Substitutions in a minibinder against a YdhG-like protein

The target was a YdhG-like domain-containing protein from Paraglaciecola.

Target sequence: MEYILNTQEDKRERLLKVMTCIEQCAPLASLSMDYNMPTFRTEQGWISVANQKHYLSVYTCQAEHIAAYKMLYPKQKTGKGCINFSDKDAIDFAALTDVINNALSE

Starting binder sequence: GFASASNFPRFLRKNFKKYLRKAKKETGLSREEIEKEFAKLFLKKYGSEINMTLKELTFLVASVADAPPDDDD

Co-folded model of the target and the binder:
Amino acid sequence: MEYILNTQEDKRERLLKVMTCIEQCAPLASLSMDYNMPTFRTEQGWISVANQKHYLSVYTCQAEHIAAYKMLYPKQKTGKGCINFSDKDAIDFAALTDVINNALSE
Amino acid sequence: GFASASNFPRFLRKNFKKYLRKAKKETGLSREEIEKEFAKLFLKKYGSEINMTLKELTFLVASVADAPPDDDD
Repeated sequence: MEYILNTQEDKRERLLKVMTCIEQCAPLASLSMDYNMPTFRTEQGWISVANQKHYLSVYTCQAEHIAAYKMLYPKQKTGKGCINFSDKDAIDFAALTDVINNALSE
Repeated sequence: GFASASNFPRFLRKNFKKYLRKAKKETGLSREEIEKEFAKLFLKKYGSEINMTLKELTFLVASVADAPPDDDD
């Protein structure tokens, strides 16, 4: 909760939407502030979200979890198992649901 | 230290980039092995503050190394 309040107002909406999406997909996931960022965990894996200066990062525990998102959006900035949404990038929440389910529900 | 860092992925990336530059000049290790060695040293220094296995941290190091610059300018 404090992390959300400390987020800049113009970035807070996207952070809340992503966290809500995760909570809806995995309502039994535990939420902690591991690594100074909101981290959702199940026995299957984890997802963390972090506000960066110029982008919102969604980190997953395996490279395969974001594969479908990368296929739909090949120009989206990504790392090995993370998606880095710039401030101007739209977030496709339907595609993000696949990422969340792969990381937390399988 | 780690506990005072306001942005762990950025802290991790900056430390890894410094380590990577030195390791590339001084060793013949592959990029993947350098990532693993960095993760081992990082856990040794900060392990009491981190809830991650070596495998998980090594994977996160690889992820943050490819992240776009988080502009501090």

All structures were computer-generated, and every effect on binding was predicted from them rather than measured.

Variant 1. K36V, when placed in the starting design, left predicted binding about where it was. The substitution traded a long, positively charged lysine in the binder's second helix for a small, branched hydrophobic residue. Neither version could be placed reliably on the target, so there were no contacts to compare. The starting design remained the parent, meaning the best design so far and the basis for the next variant.

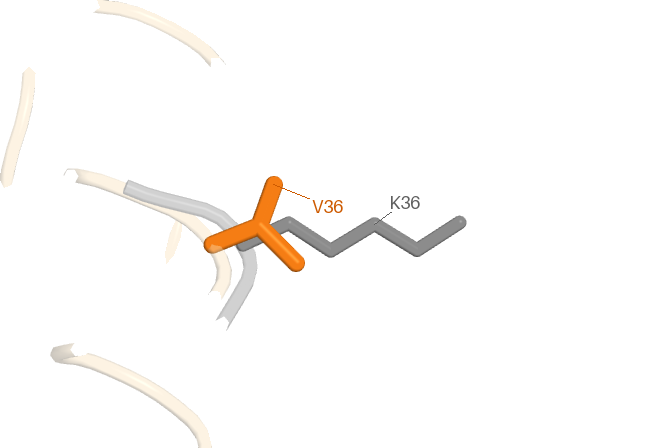
K36V is shown with the old side chain in gray and the new one in orange; target residues, blue in the close-ups, are too distant to appear here. Here and below, any dashes link polar atoms that lie close in one sampled model; a bond that most other predictions lack is treated as absent in the text.

Variant 2. F8L rendered the binder about as potent as the parent in predicted binding. The original phenylalanine, in the first helix, had no dependable position against the target, whereas leucine rested against target Tyr35 and shared a backbone-to-backbone hydrogen bond with it. Such a bond needs no particular side chain. These contacts brought no clear advantage, and the substitution was not kept.

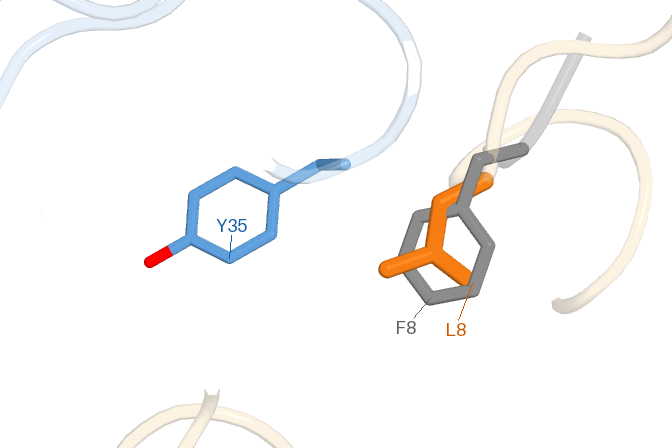
F8L is shown with target Tyr35.

Variant 3. For D71W, the computed call was worse. A small acidic residue in the binder's C-terminal tail became a bulky aromatic one. The binding arrangement was uncertain both before and after, so contacts could not show whether the lost charge or the added bulk mattered. The parent kept Asp71.

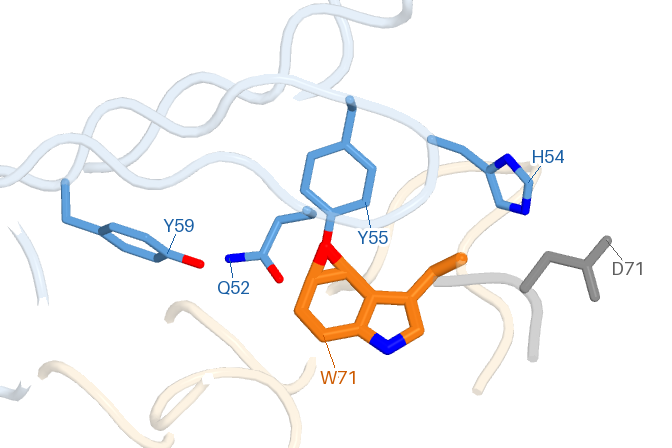
D71W is shown with target Gln52, His54, Tyr55 and Tyr59.

Variant 4. For the K45E variant, the interface was predicted to bind much as before. Changing lysine to glutamate reversed a charge on the binder's second helix, but with either charge the binder lacked a well-defined place on the target. The parent was unchanged.

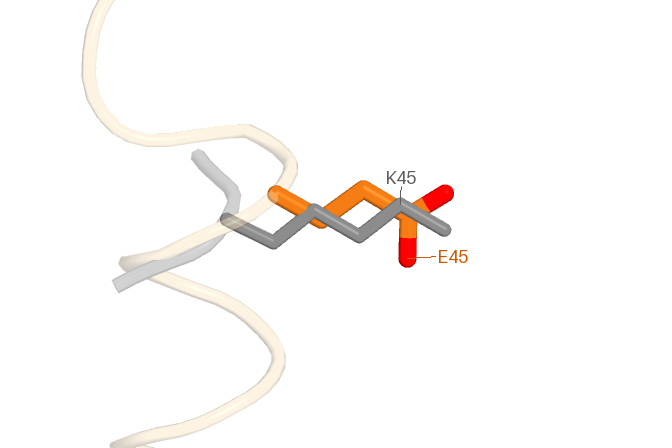
K45E is shown, with no target residue near enough to draw.

Variant 5. The way I read the prediction, A5S was a non-event for binding. Serine added a hydroxyl to the binder's N-terminal loop. Where alanine had offered no trustworthy contacts, the new residue made a backbone hydrogen bond to target Asn36. That bond was apparently too little to matter, and the parent kept alanine.

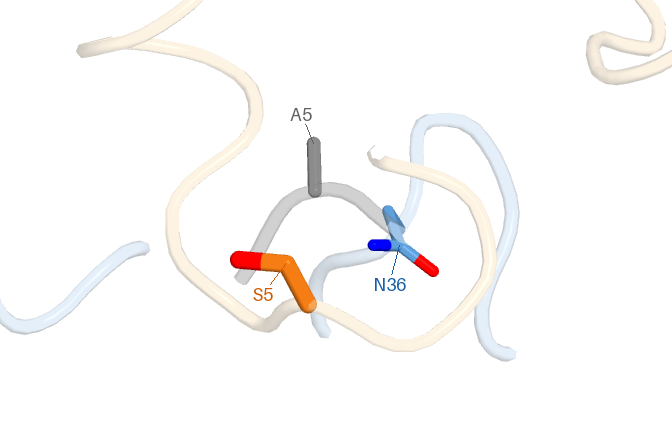
A5S is shown with target Asn36.

Variant 6. F2P+R13K, when placed in the parent, left modelled binding essentially unmoved. Proline replaced an aromatic residue in the binder's N-terminal loop, while lysine preserved the positive charge at position 13 in the first helix. The binder's placement remained unresolved, and neither substitution was carried forward.

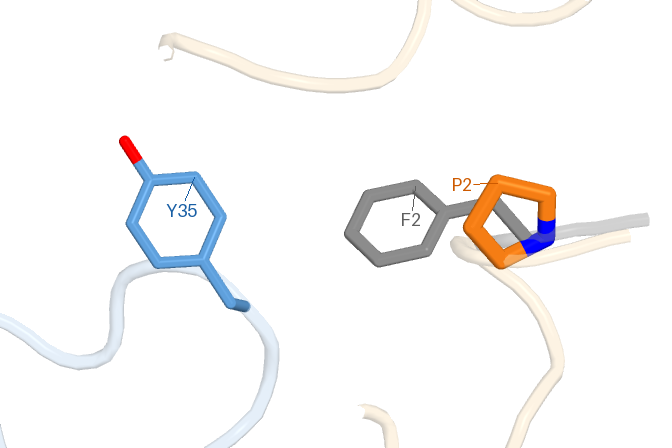
F2P is shown with target Tyr35.

Variant 7. E56L was predicted to make the binder less potent than the parent. It replaced an acidic side chain on the third helix with a hydrophobic one that could form neither salt bridges nor hydrogen bonds. With both complexes uncertain, no specific contact explained the loss, and the parent kept Glu56.

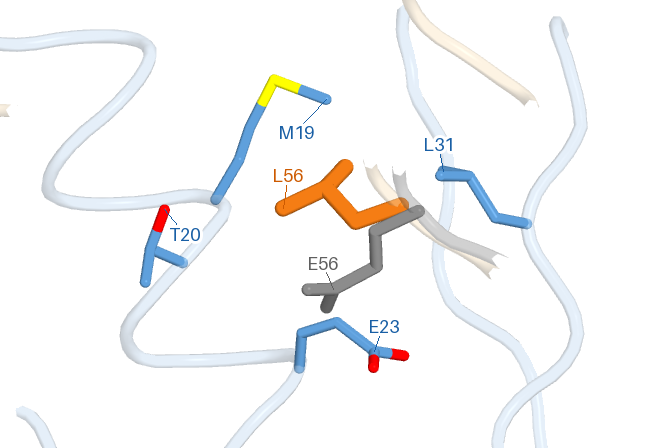
E56L is shown with target Met19, Thr20, Glu23 and Leu31, with the old binder superimposed on the new placement.

Variant 8. For E56I, the computed call was no real difference. Isoleucine removed the same charge that leucine had, so loss of charge alone was an unlikely explanation for the previous result. Again there were no reliable contacts to distinguish the side chains, and the parent stood.

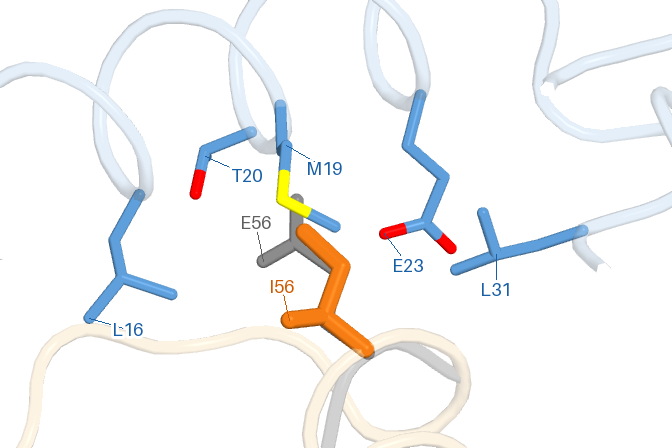
E56I is shown with target Leu16, Met19, Thr20, Glu23 and Leu31, with the old binder superimposed on the new placement.

Variant 9. For the D66L+P69G variant, the interface was predicted to bind worse. The binder's C-terminal tail lost a negative charge and exchanged a rigid proline for a flexible glycine. A looser tail might have been costlier to order, but neither complex was dependable and the two effects could not be separated. Both substitutions were dropped.

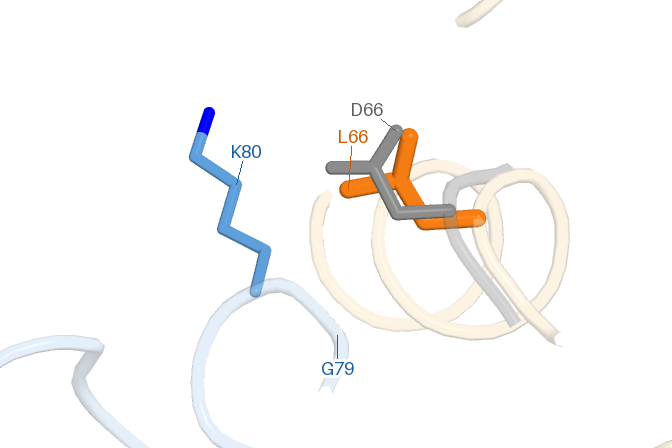
D66L is shown with target Gly79 and Lys80.

Variant 10. As I saw it, R13Q was a non-event for predicted binding. The arginine in the binder's first helix had no established partners, and the neutral glutamine made no consistent contact with the target. This suggested that position 13 contributed little, and the starting design remained the parent.

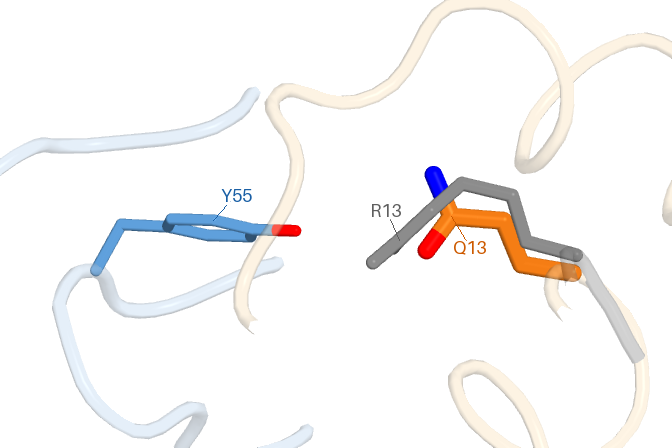
R13Q is shown with target Tyr55.

Variant 11. F59M+S63N, when placed in the parent, shifted predicted binding favorably. Both positions lay on the binder's third helix, which went from an uncertain placement to a defined one. Binder Met59 settled against target Cys61, Gln62 and Lys80. Binder Asn63 lay against target Tyr59, Gly81 and Cys82 and hydrogen-bonded to the backbone of target Thr60 and Gly81. A flexible methionine can follow an uneven surface, and asparagine's short amide suits exposed backbone groups. Either or both could have produced the gain, and the pair entered the new parent together.

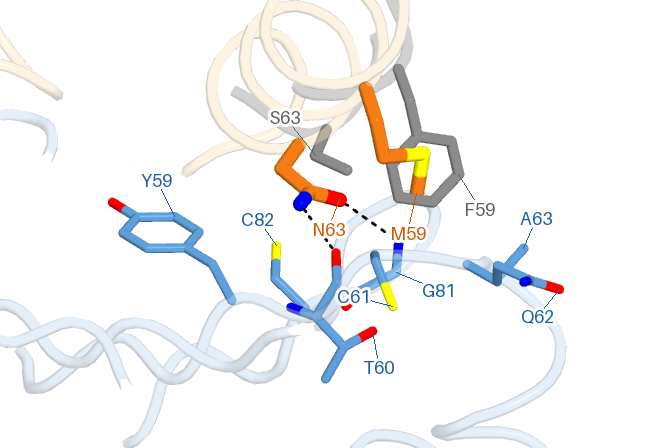
F59M+S63N is shown with target Tyr59, Thr60, Cys61, Gln62, Ala63, Gly81 and Cys82.

Variant 12. A3P rendered the binder far more potent than the parent, according to the prediction. Alanine in the binder's N-terminal loop had only grazed target Asn36, and proline made no lasting contact at all. Further along the chain, however, binder Phe8 gained packing against target Met37. Because proline restricts the backbone, it may have helped indirectly, by positioning the loop and the first helix beyond it. A3P was carried forward.

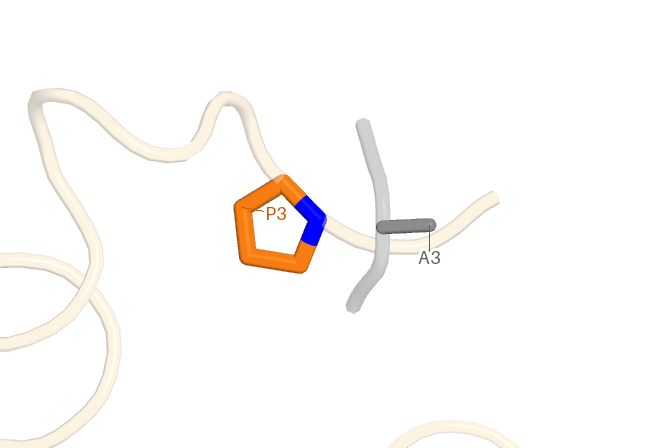
A3P is shown with the old binder superimposed on the new placement and no target residue near enough to draw.

Variant 13. For R10K, the computed call was far worse. Arginine in the binder's first helix had merely brushed target Gln52, and lysine found no regular partner. Elsewhere, binder Phe8 lost target Met37, binder Pro9 lost target Tyr59, and binder Asn51 lost its backbone hydrogen bond to target Tyr35. New contacts from binder Phe8 to target Asn36 and from binder Glu56 to target Tyr35 did not compensate. Since the charge was conserved, arginine's shape or hydrogen-bonding capacity may have helped keep the interface aligned. The parent kept Arg10.

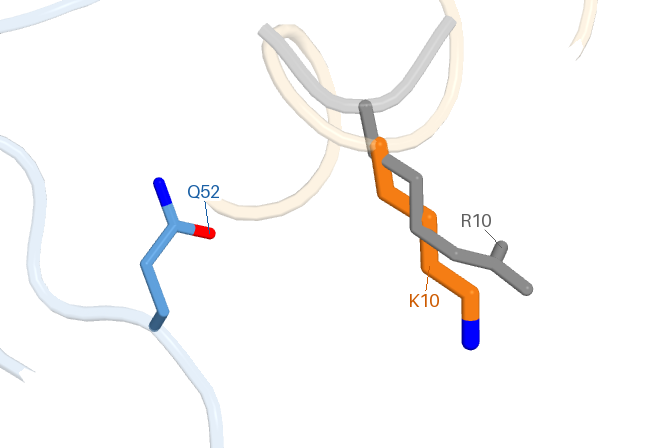
R10K is shown with target Gln52.

Variant 14. For the F8I+A67G variant, the modelled interface bound worse. Isoleucine in the binder's first helix met target Tyr35 and Met37, as phenylalanine had, and glycine in the tail retained alanine's glancing contact with target Tyr55 and Asn84. Binder Ala62, though, lost its packing against target Lys80. A poorer fit without the aromatic ring and a looser backbone after the third helix were both plausible causes. Neither substitution was kept.

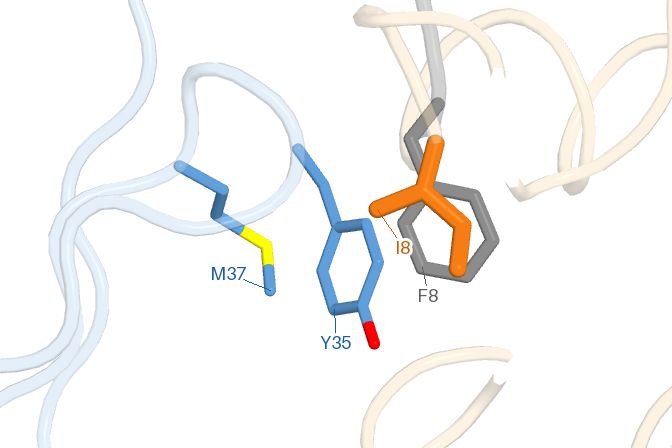
F8I is shown with target Tyr35 and Met37.

Variant 15. To my eye, M52R was a large loss for predicted binding. Methionine, in the loop before the binder's third helix, had leaned on target Tyr35. Arginine kept that contact, reached target Asp34 and hydrogen-bonded to target Thr39 and Ser48, while binder Pro9 gained contact with target Gln52. But the new positive charge sat close to target Arg41. Repulsion, perhaps with the cost of taking a charged group out of water, probably outweighed the added contacts. The parent kept Met52.

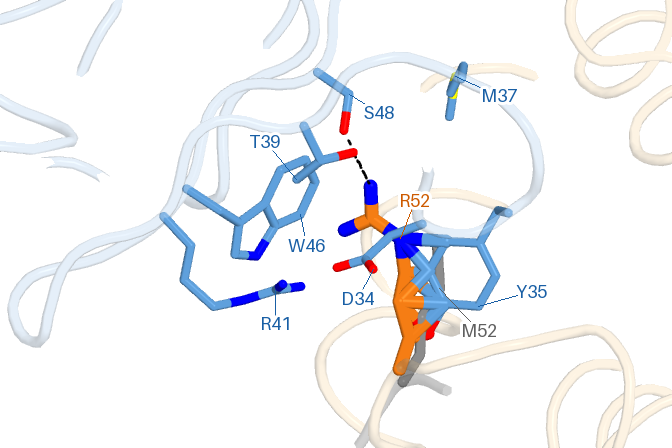
M52R is shown with target Asp34, Tyr35, Met37, Thr39, Arg41, Trp46 and Ser48.

Variant 16. N63Y, when placed in the parent, shifted predicted binding sharply for the worse. The binder's asparagine had nestled against target Tyr59, Gly81 and Cys82 while hydrogen-bonding to the target backbone. With tyrosine there, the binder could no longer be placed reliably. The large ring probably could neither fit that site nor reproduce the amide's bonds, which suggested that binder Asn63 served as an anchor. It was retained.

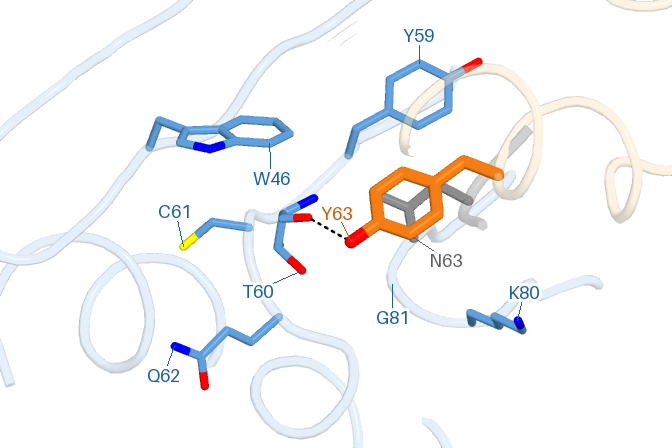
N63Y is shown with target Trp46, Tyr59, Thr60, Cys61, Gln62, Lys80 and Gly81.

Variant 17. A5S+M59F was predicted to leave the binder less potent than the parent. Binder position 5 made no persistent contact as either alanine or serine. On the third helix, the restored phenylalanine kept methionine's contacts with target Cys61, Gln62 and Lys80 and added target Thr60 and Gly81, but lost target Trp46. Binder Ala67 also gained packing against target Tyr55. The rigid ring at position 59 was the likelier cause, since A5S alone had been neutral, although in a different parent. Both substitutions were discarded.

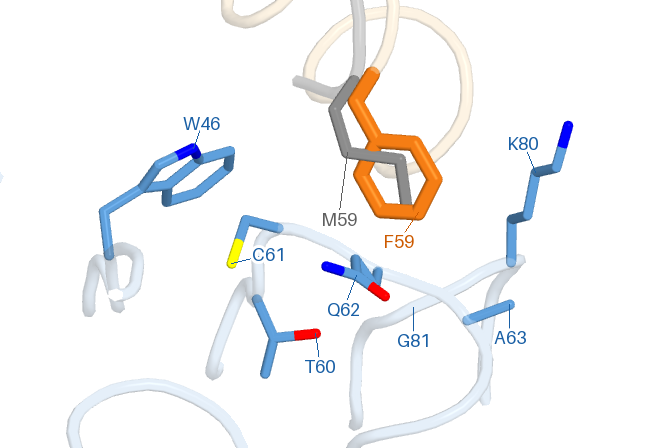
M59F is shown with target Trp46, Thr60, Cys61, Gln62, Ala63, Lys80 and Gly81.

Variant 18. For A5F+E49N, the computed call was far worse. Phenylalanine in the binder's N-terminal loop just reached target Asn36, where alanine had made no stable contact. Asparagine in the second helix gave up glutamate's faint contact with target Tyr35. Binder Phe8 also lost its packing against target Met37, as it had with R10K. That recurrence hinted that the contact mattered, though neither substitution could be blamed individually. The parent was unchanged.

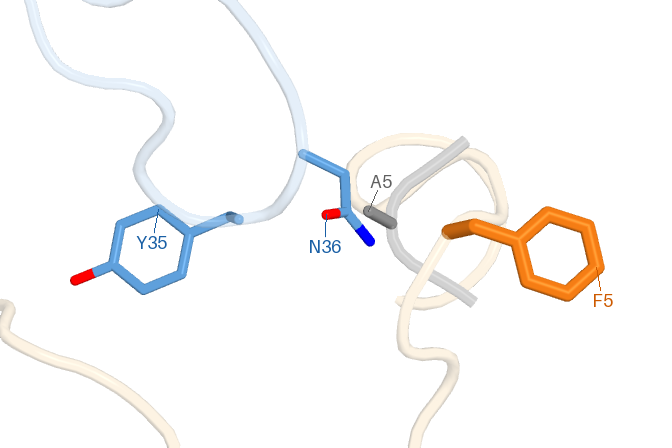
A5F is shown with target Tyr35 and Asn36.

Variant 19. The way I read the prediction, L60H was a gain for binding. Leucine on the binder's third helix had lain against target Met37 and Tyr59. Histidine kept target Met37 and exchanged the tyrosine for target Trp46. Its flat ring may have suited the neighboring tryptophan better than a branched aliphatic side chain did, and no hydrogen bond from it to the target was seen. L60H was carried forward.

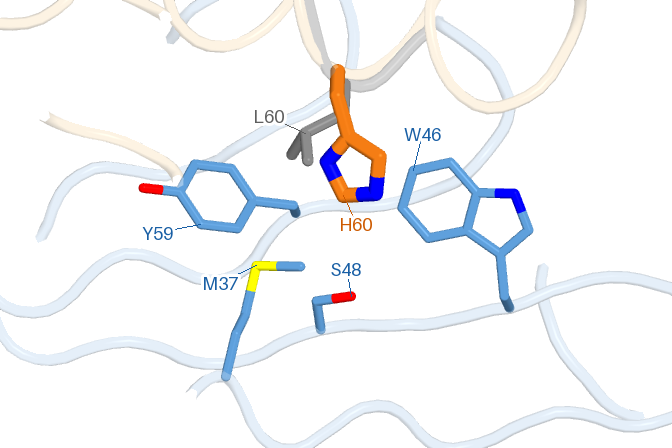
L60H is shown with target Met37, Trp46, Ser48 and Tyr59.

The best design overall was variant 19, which carried A3P+F59M+L60H+S63N. It was predicted to bind far better than the starting design, and its interface was modelled with confidence.

Final binder sequence: GFPSASNFPRFLRKNFKKYLRKAKKETGLSREEIEKEFAKLFLKKYGSEINMTLKELTMHVANVADAPPDDDD

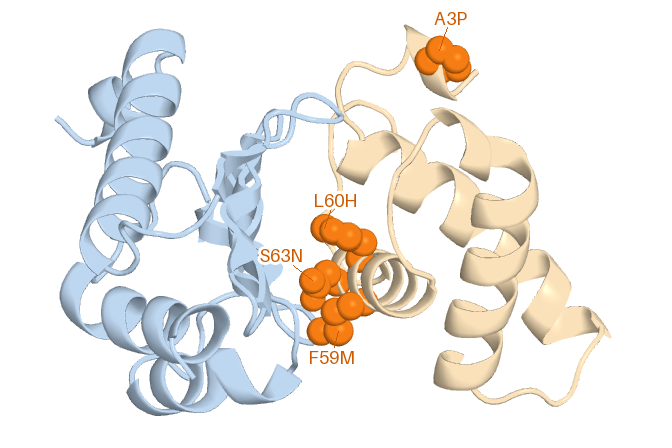
The whole final complex is shown with the target in pale blue, the binder in pale orange and the side chains that differ from the start as orange spheres.

Against this target, the predictions favored a third helix with a small amide at binder position 63 to hydrogen-bond to the backbone of target Thr60 and Gly81. Beside it, they favored a flexible methionine at 59 against target Trp46, Cys61, Gln62 and Lys80, and a histidine ring at 60 against target Met37 and Trp46. A further, largely hydrophobic patch set binder Phe2, Phe8 and Met52 against target Tyr35, and binder Phe8 and Pro9 against target Met37. Binder Pro3 and Arg10 were favored despite little direct contact, possibly because they supported that patch.

Polar contacts completed the final model, though their individual worth was not established. Binder Glu32, Glu56 and Asp71 formed salt bridges with target Lys80, Arg41 and Lys53, respectively, so acidic side chains appeared to suit those sites. The binder's loops added hydrogen bonds to target Tyr35 and Asn36 and to the target stretch from Asn51 to Tyr55.

The predictions argued against a bulky ring at binder position 63, a positive charge at 52 near target Arg41, and even a conservative lysine at 10. Tryptophan at 71 and leucine at 56 also fared worse, though in the starting design, whose contacts were uncertain. Phenylalanine at 5 or 59 and glycine in the tail were disfavored more tentatively, because each was tested only alongside another substitution.